Fitting an antibody to a polar surface of HlyU

A surface rich in glutamines and mixed charges is awkward to bind, because water already satisfies its polar groups and a binder must replace the hydrogen bonds it displaces. That was the problem posed by this largely helical site on the transcriptional activator HlyU from Alphaproteobacteria. The structures described here were predicted, and every outcome was computed from them, with nothing measured.

The target sequence: MAGFFSNLFGGGNKDGRPAPAETVEYNGYHITPEPLADGGQFRIAALIECDVGGERKSHQLIRADVLSDYDAAVEASLSKARQAIDQQGTALFD

The starting antibody Fv: VH: QVQLVQSGAEVKKPGASVKVSCKASGYTSKSYLIHWVRQAPGQGLEWMGYINPNGGFTKYNEKFKGKATMTSDTSASTAYMELSSLRSDDTAVYYCARAELYDNYLDYWGQGTTVTVSS VL: DIVMTQSPSTLSASVGDRVTITCKASQSIVNLLAWYQQKPGKAPKLLISDASRLQSGVPSRFSGSGSGTEFTLTISSLQPDDFATYFCQQYFFRPPTFGQGTKLEIK

Folding the sequences together gives this model.
Amino acid sequence: MAGFFSNLFGGGNKDGRPAPAETVEYNGYHITPEPLADGGQFRIAALIECDVGGERKSHQLIRADVLSDYDAAVEASLSKARQAIDQQGTALFD
Amino acid sequence: QVQLVQSGAEVKKPGASVKVSCKASGYTSKSYLIHWVRQAPGQGLEWMGYINPNGGFTKYNEKFKGKATMTSDTSASTAYMELSSLRSDDTAVYYCARAELYDNYLDYWGQGTTVTVSS
Amino acid sequence: DIVMTQSPSTLSASVGDRVTITCKASQSIVNLLAWYQQKPGKAPKLLISDASRLQSGVPSRFSGSGSGTEFTLTISSLQPDDFATYFCQQYFFRPPTFGQGTKLEIK
Repeated sequence: MAGFFSNLFGGGNKDGRPAPAETVEYNGYHITPEPLADGGQFRIAALIECDVGGERKSHQLIRADVLSDYDAAVEASLSKARQAIDQQGTALFD
Repeated sequence: QVQLVQSGAEVKKPGASVKVSCKASGYTSKSYLIHWVRQAPGQGLEWMGYINPNGGFTKYNEKFKGKATMTSDTSASTAYMELSSLRSDDTAVYYCARAELYDNYLDYWGQGTTVTVSS
Repeated sequence: DIVMTQSPSTLSASVGDRVTITCKASQSIVNLLAWYQQKPGKAPKLLISDASRLQSGVPSRFSGSGSGTEFTLTISSLQPDDFATYFCQQYFFRPPTFGQGTKLEIK
């Protein structure tokens, strides 16, 4: 991955950049929408976590899709994360 | 080229079951779902559910839970939908259609299978 | 379930006309909307995804626009081959839902 976000740390609320949205529980998974700044737009992304066999597993979902509106990107990131969980279950963490 | 070929038309009596097949070719199924959509005569389109052939994960429209059962045979590249306890209002054309993982728009469709339930 | 309402239900137009079909969602679906064309006795065919992304092989006279709750499909210069019923579909909320269809009749 050659590109970086303009900010590698999630300090959006302090310096005016977007911060991760609130974590949402879905079917025993925890989803944190984390749209990634990308040239004046926001790339659809979320962190998905779940306890599997007593171990906390995580998957960073990043999509090619970009949107210009941050709140729309958060909503789309949640939607894509729920779809990933529904379609793959815990195989998402393999 | 991507192709979805469905089984032929079926005529059934009320109370019977029917199993529609959808054979996929021209692509690798690893990253794709098979969705099922029905169209009653003269009506619009209604989403029924999907199956991920990789792992067999399904999601159903609540309206069709208990009515439809979706399965797949990955070795035959074929998805199936069984409709149980058929009624006359189950008369429709049933389509299978492909969607990429995470994307629920339907880029390739089967030709449709007409199921007629005669009272 | 999210209701998708298309207008008009039937549209009559002549070859060469610019036509617009609209689709309204009962809640915001961001841009997660597809357009399909269905000819009598045939399966639907995907024209547009993500509100505006034209599918490969679809003529450039088709275009889509909109976000949130209102979306349009435009045919810039109607051709005889465009006689069909058109459906929108949202795929932001579960279950995905379709509009009731717009029948485009060629004069």

Antibody residues carry the prefix H: or L: for the heavy or light chain, and residues without a prefix belong to the target. Numbering runs sequentially along each chain. Each variant was made from, and compared with, the best design so far, called the parent.

The first variant combined H:L101E and H:Y102L and was strongly disfavored by the calculation. In the parent, these CDR-H3 neighbors lay against the target together. H:L101 touched Q87 and Q88, while H:Y102 rested on R63 and A84, hydrogen-bonded to Q88, and used its backbone to bond with K80 and Q87. The variant could not be placed reliably on the target. Either the new charge or the missing ring could have been responsible.

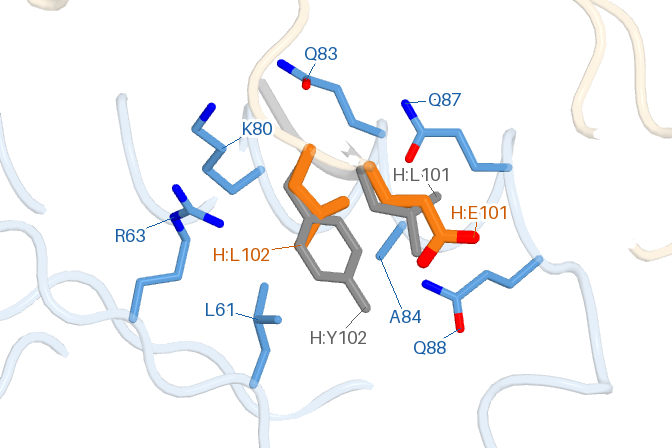
H:L101E and H:Y102L near R63, K80, A84, Q87 and Q88, with old side chains in gray, new ones in orange and target residues in blue. In every panel, a dashed line is a polar contact in that particular model; some don't hold up in repeat predictions, and the text doesn't count them.

Pairing H:Y102H with L:V30W was also heavily disfavored. Histidine offered a smaller, more polar ring in place of the tyrosine, and tryptophan added bulk in CDR-L1, where valine had touched L67. No dependable model of the complex emerged to show which mattered more.

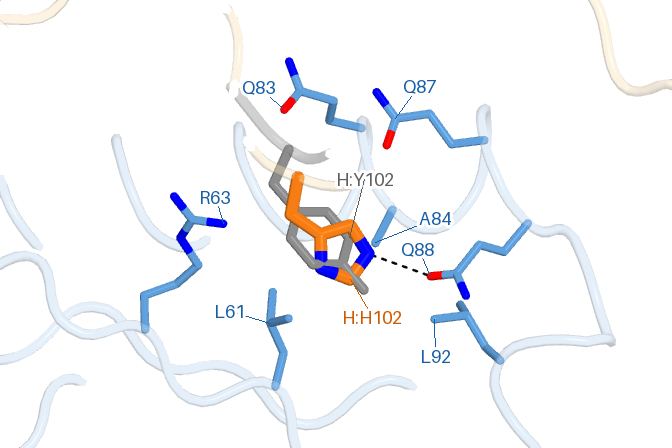
H:Y102H among target residues L61, R63, A84, Q87 and Q88.

H:L33Y, made alone, was disfavored by a wide margin. The CDR-H1 leucine had sat against Q87, and with tyrosine there the antibody had no well-defined placement. A plausible reading is that the space beside Q87 could not take a long, rigid aromatic side chain.

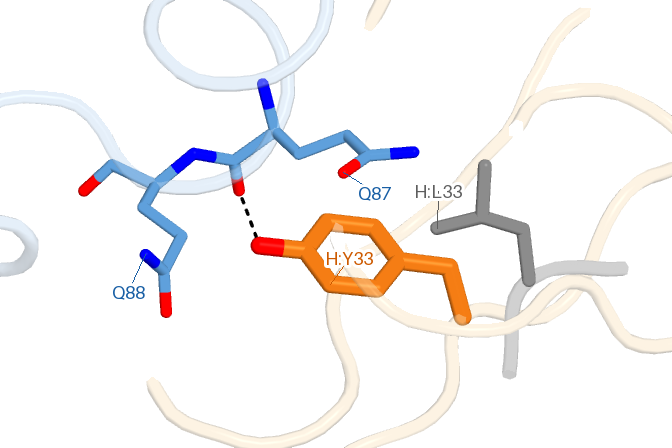
H:L33Y beside target residues Q87 and Q88.

The calculation favored H:L33Q together with L:R94P, and this variant became the parent. Glutamine kept the contact with Q87, while proline in CDR-L3 gave up the arginine's salt bridge to D86 and hydrogen bond to Y26, only grazing both. Elsewhere, H:Y50 settled against D86 and bonded to its backbone, H:N104 switched its hydrogen bond from Q83 to Q87, and L:V30 left L67. The new contacts may have outweighed the losses, but neither mutation could be credited separately.

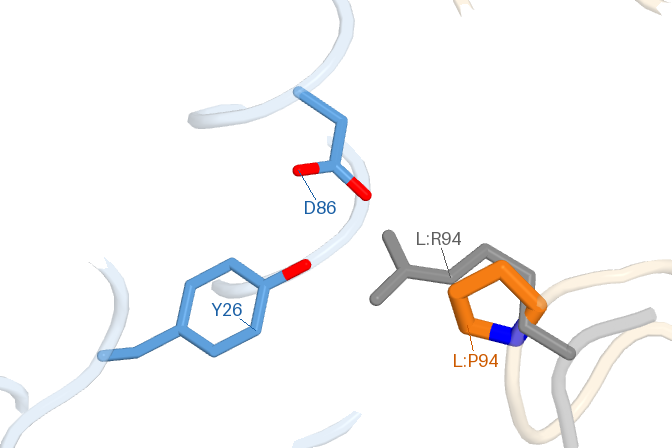
L:R94P with target residues Y26 and D86.

H:L101S with H:Y102V was strongly disfavored against this new parent. Both mutations shortened side chains in CDR-H3, removing the leucine that covered Q87 and Q88 and the ring that now lay on L61, R63 and A84. The prediction gave no trustworthy complex, perhaps because too little of the loop remained to fill this patch.

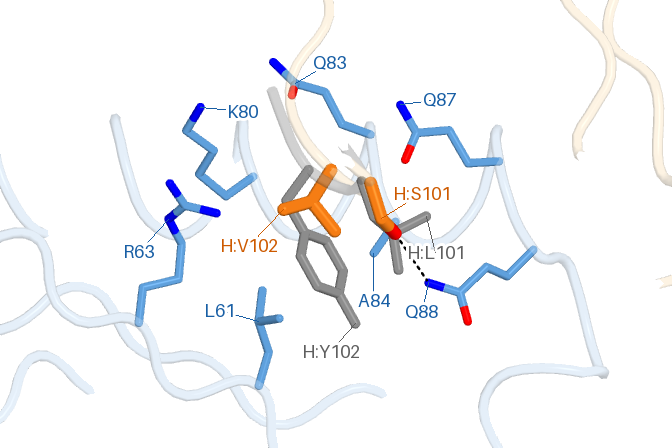
H:L101S and H:Y102V facing target residues L61, R63, A84, Q87 and Q88.

Next came H:Y102F with L:L32F, which the calculation sharply disfavored. The first removed the tyrosine hydroxyl, and with it the means to hydrogen-bond to Q88. The second enlarged a CDR-L1 residue that had only brushed S79 and K80. With no reliable structure, a lost bond could not be distinguished from crowding by the light chain.

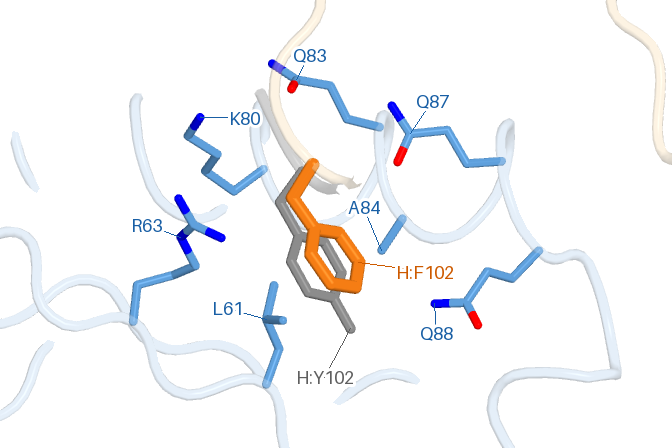
H:Y102F near target residues L61, R63, A84 and Q88.

The single mutation H:F57I was strongly favored and was carried forward. In CDR-H2, phenylalanine had spread over Q87, Q88 and G89 at the end of the target helix. Isoleucine touched only the two glutamines, and H:Y50 lost its packing against D86. Fewer contacts do not explain so large a gain, although a compact, branched side chain may have fitted the helix end with less strain.

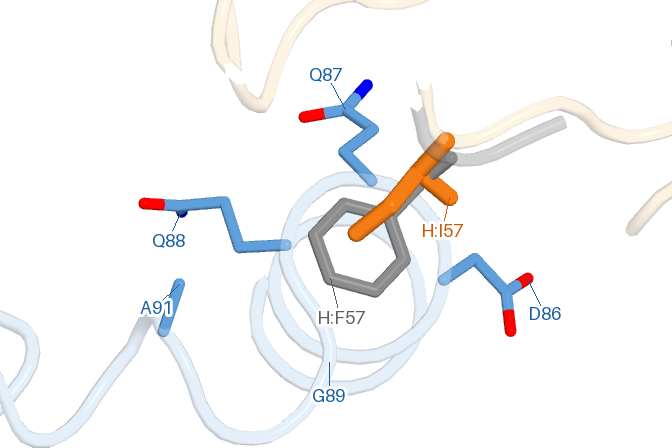
H:F57I next to target residues Q87, Q88 and G89.

L:L32N combined with L:F93E was heavily disfavored. Asparagine made a hydrogen bond to K80 that leucine could not, but glutamate in CDR-L3 lost the phenylalanine's contact with R82 and found no lasting partner. L:V30 returned to L67, and H:Y102 came away from R63. The new hydrogen bond may have been poor compensation for replacing two hydrophobic side chains.

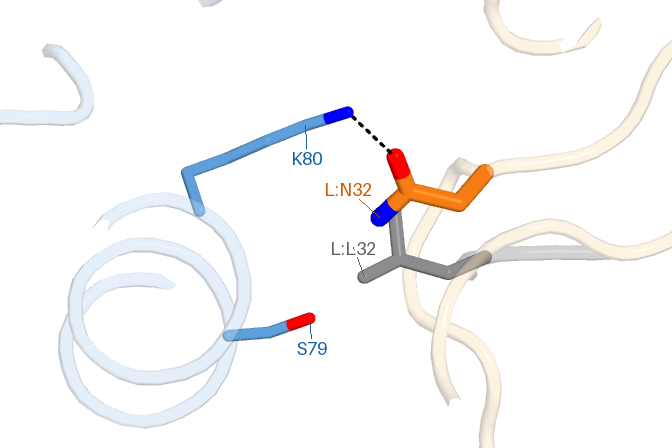
L:L32N beside target residues S79 and K80.

The calculation strongly disfavored H:Y102E with L:F92K. Both new charges found partners, H:E102 pairing with R63 and L:K92 with E75. However, L:F92 had lain against S79 and bonded to it through its backbone, and lysine did neither. The glutamate kept contact with L61, A84 and Q87 but dropped the hydrogen bonds to K80 and Q88. H:Y50 also lost a bond to the Q87 backbone, and L:R53 ended up near the similarly charged R63. Salt bridges, which carry a cost in shed water, seemed a poor exchange for these rings.

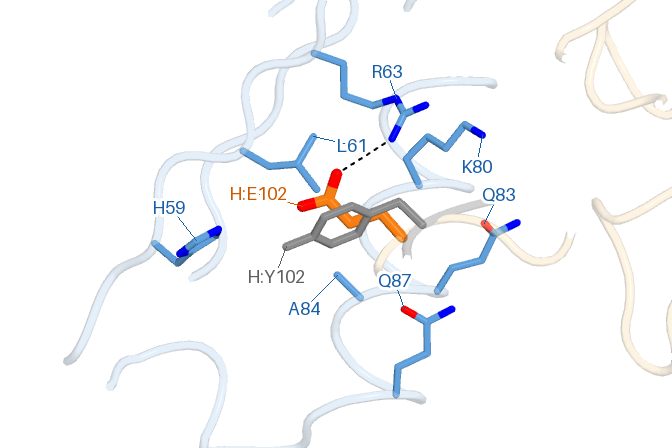
H:Y102E among target residues L61, R63, K80, A84 and Q87.

L:D50E with L:F93E was favored, and both mutations passed into the parent. In CDR-L2, the longer glutamate made direct contact with D65, though it remained one acid close to another. L:E93 again gave up the contact with R82. L:N31 came to rest on L67, while H:Y50 lost its bond to the Q87 backbone and H:Y102 its backbone bond to K80. Closer packing along the target loop bearing D65 and L67 may have helped, but the contacts gave no clear explanation.

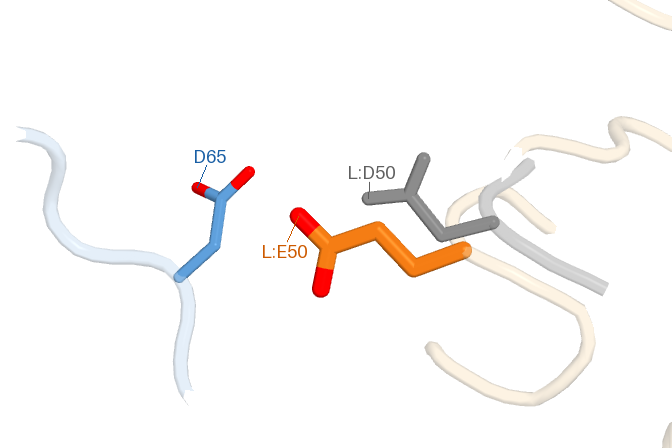
L:D50E next to target residue D65.

Restoring leucine with H:Q33L was neither favored nor disfavored to any clear degree, so the parent kept glutamine. By now H:Q33 both touched Q87 and hydrogen-bonded to it. Leucine preserved only the touch, and H:K59 lost its packing against D86. Taken with the tyrosine result, this suggested that size and shape mattered more here than the hydrogen bond.

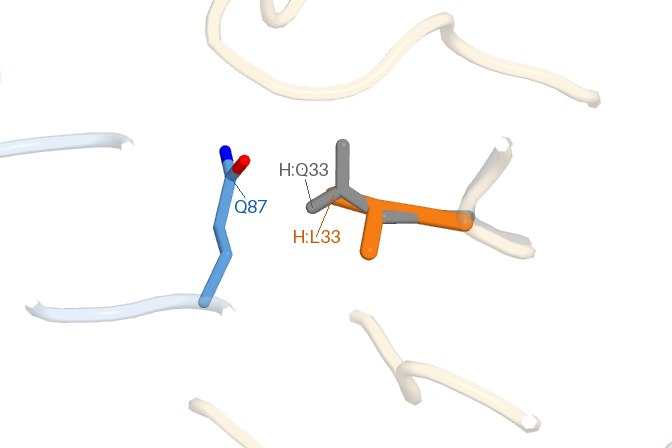
H:Q33L beside target residue Q87.

The variant carrying H:D103W and L:N31M was strongly disfavored. In CDR-H3, H:D103 had formed salt bridges with both R63 and K80, which a bulky, neutral indole could not replace. Methionine meanwhile altered the residue resting on L67. The complex could not be modelled with confidence, and the lost charge was a likely but unproven cause.

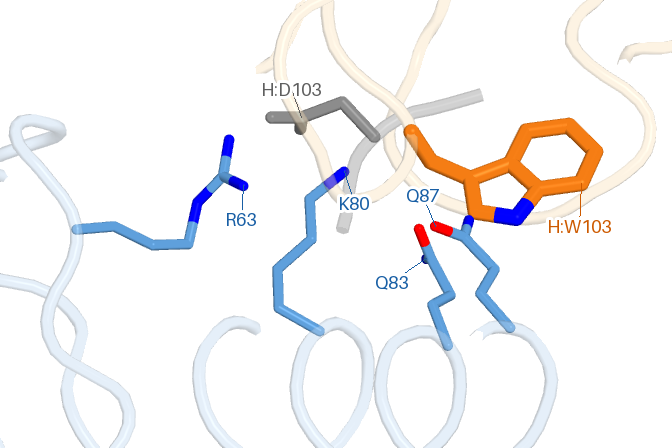
H:D103W near target residues R63, K80, Q83 and Q87.

H:I57Q with H:D103Y was likewise disfavored by a large margin. The aspartate between R63 and K80 again gave way to an aromatic residue, while the isoleucine against Q87 and Q88 became polar. No convincing placement remained. This fitted a need for the acid, although the isoleucine had already shown its own value.

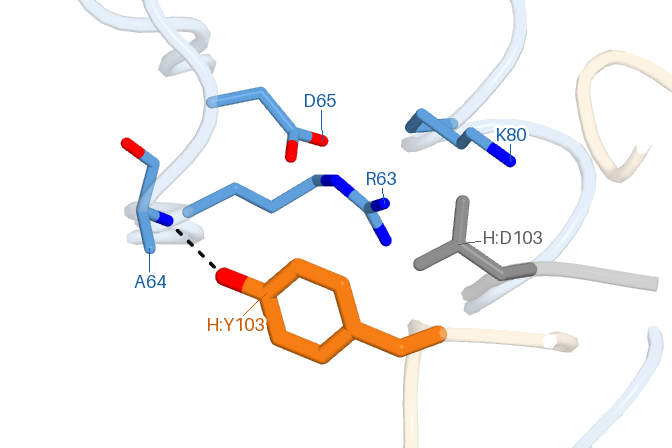
H:D103Y with target residues R63, D65 and K80.

The calculation heavily disfavored H:L101Q with H:Y102F. Glutamine left Q87 and made only glancing contact with R63. Phenylalanine still lay on L61, R63 and A84 and also touched Q88, but it lost the contact with K80 and the backbone hydrogen bond to Q87. H:Y50 gained a bond to the D86 backbone. Both mutated positions had thus let go of Q87, which may be why keeping a ring was insufficient.

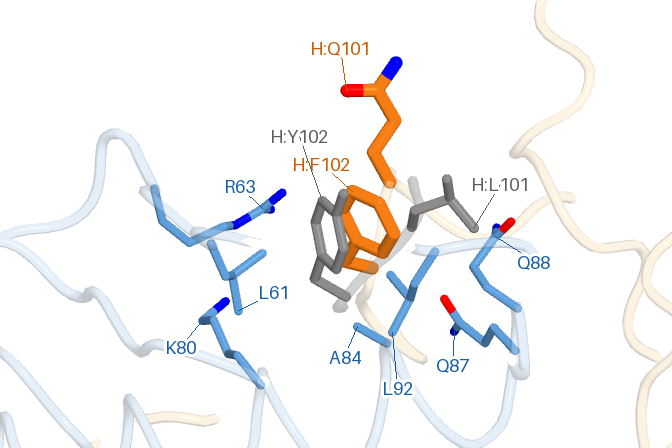
H:L101Q and H:Y102F facing target residues L61, R63, K80, A84, Q87 and Q88.

Combining H:L101E with L:V30Y gave a strongly disfavored variant. It put a charge where leucine had covered Q87, and a large ring where valine now touched A72. Burying the acid or crowding the helix could each have been costly, but the predicted arrangement was too uncertain to say.

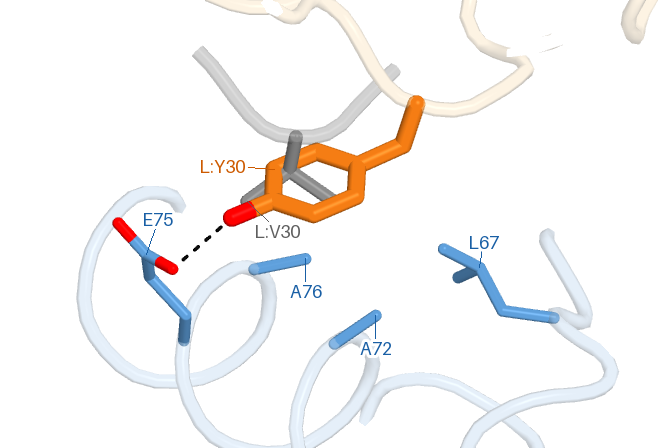
L:V30Y near target residues L67, A72, E75 and A76.

L:L32N with L:E93T was sharply disfavored by the calculation. Asparagine again bonded to K80, and threonine, like the glutamate before it, had no consistent partner. H:Y102 regained its bond to Q88, L:V30 reached L67 and L:F92 reached A76, so the contacts did not account for the result. Since both variants containing L:L32N fared badly, the leucine may have helped support the antibody's own loops, though it was never changed alone.

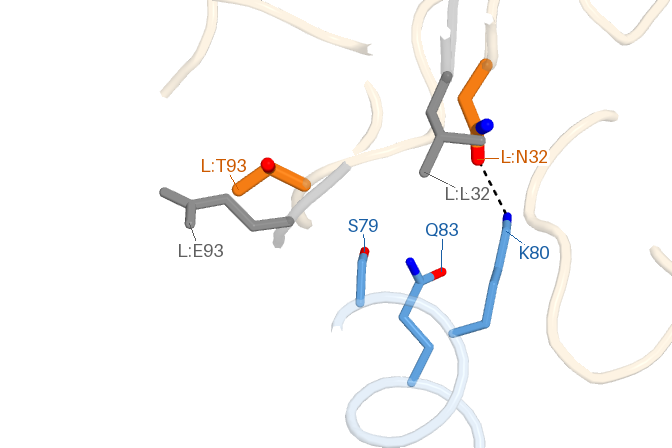
L:L32N and L:E93T with target residues S79, K80 and Q83.

Bringing back arginine through L:P94R left the calculation essentially indifferent, and proline stayed. Arginine formed a salt bridge with D86, which proline had hardly reached, and H:Y50 regained its bond to the Q87 backbone. At the same time H:K59 lost its own salt bridge to D86. The target's aspartate appeared simply to have traded one positive partner for another.

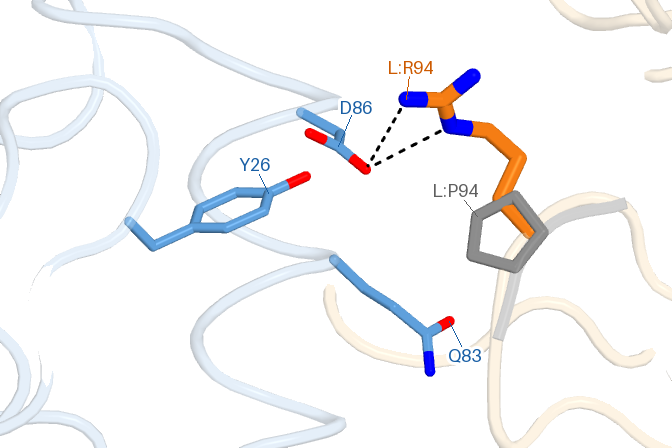
L:P94R near target residues Y26, Q83 and D86.

L:V30L on its own was disfavored. Valine had touched only A72, whereas leucine extended to E75 and A76 as well, but the neighboring L:N31 lost contact with L67. The longer side chain may have gained its place on the helix by nudging CDR-L1 away from the target loop.

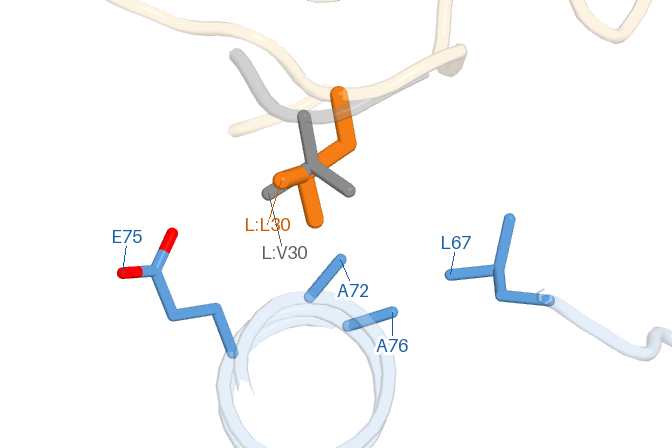
L:V30L beside target residues L67, A72, E75 and A76.

The best design overall was therefore the parent carrying H:L33Q, H:F57I, L:D50E, L:F93E and L:R94P. The calculation strongly favored it over the start, and its interface was predicted with confidence.

Its sequence: VH: QVQLVQSGAEVKKPGASVKVSCKASGYTSKSYQIHWVRQAPGQGLEWMGYINPNGGITKYNEKFKGKATMTSDTSASTAYMELSSLRSDDTAVYYCARAELYDNYLDYWGQGTTVTVSS VL: DIVMTQSPSTLSASVGDRVTITCKASQSIVNLLAWYQQKPGKAPKLLISEASRLQSGVPSRFSGSGSGTEFTLTISSLQPDDFATYFCQQYFEPPPTFGQGTKLEIK

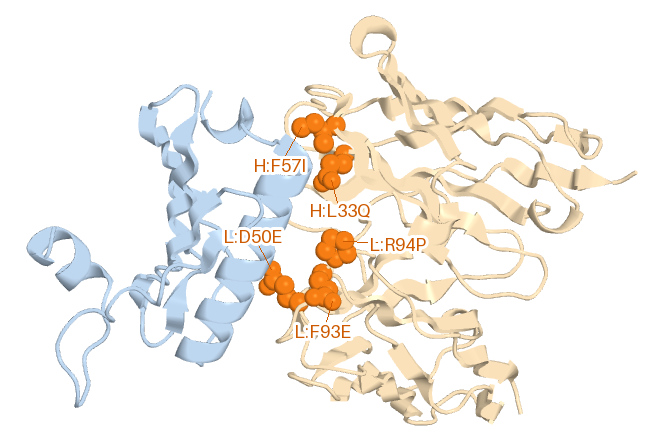
The whole final complex, with the target in pale blue, the antibody in pale orange and side chains that differ from the start as orange spheres.

On this target, the predictions favored a binder that surrounded Q87 with both packing and hydrogen bonds. H:Q33, H:Y50, H:I57 and H:L101 lay against that glutamine, while H:Q33, H:N52, H:N104 and the backbone of H:Y102 bonded to it. The clearest preferences came from single mutations: isoleucine over phenylalanine at H:57, and a medium-sized glutamine or leucine over tyrosine at H:33.

Beside that cluster, the favored designs kept leucine at H:101, tyrosine at H:102 across L61, R63 and A84, and aspartate at H:103 between R63 and K80. Every variant that altered these positions was strongly disfavored, although each carried two mutations. In the best design, H:E100 added a salt bridge to R63 and H:K59 one to D86. On the light chain, the predictions leaned toward a small valine at L:30 and, on evidence from paired mutations, leucine at L:32, glutamate at L:50 and phenylalanine at L:92 against S79. Either proline or arginine served at L:94.

The changes to avoid, by these predictions, were extra bulk at H:33 or L:30, smaller or more polar replacements for H:L101 and H:Y102, and aromatic replacements for H:D103. Polar as this surface was, a new hydrogen bond or salt bridge did not reliably repay the loss of a well-fitted hydrophobic side chain.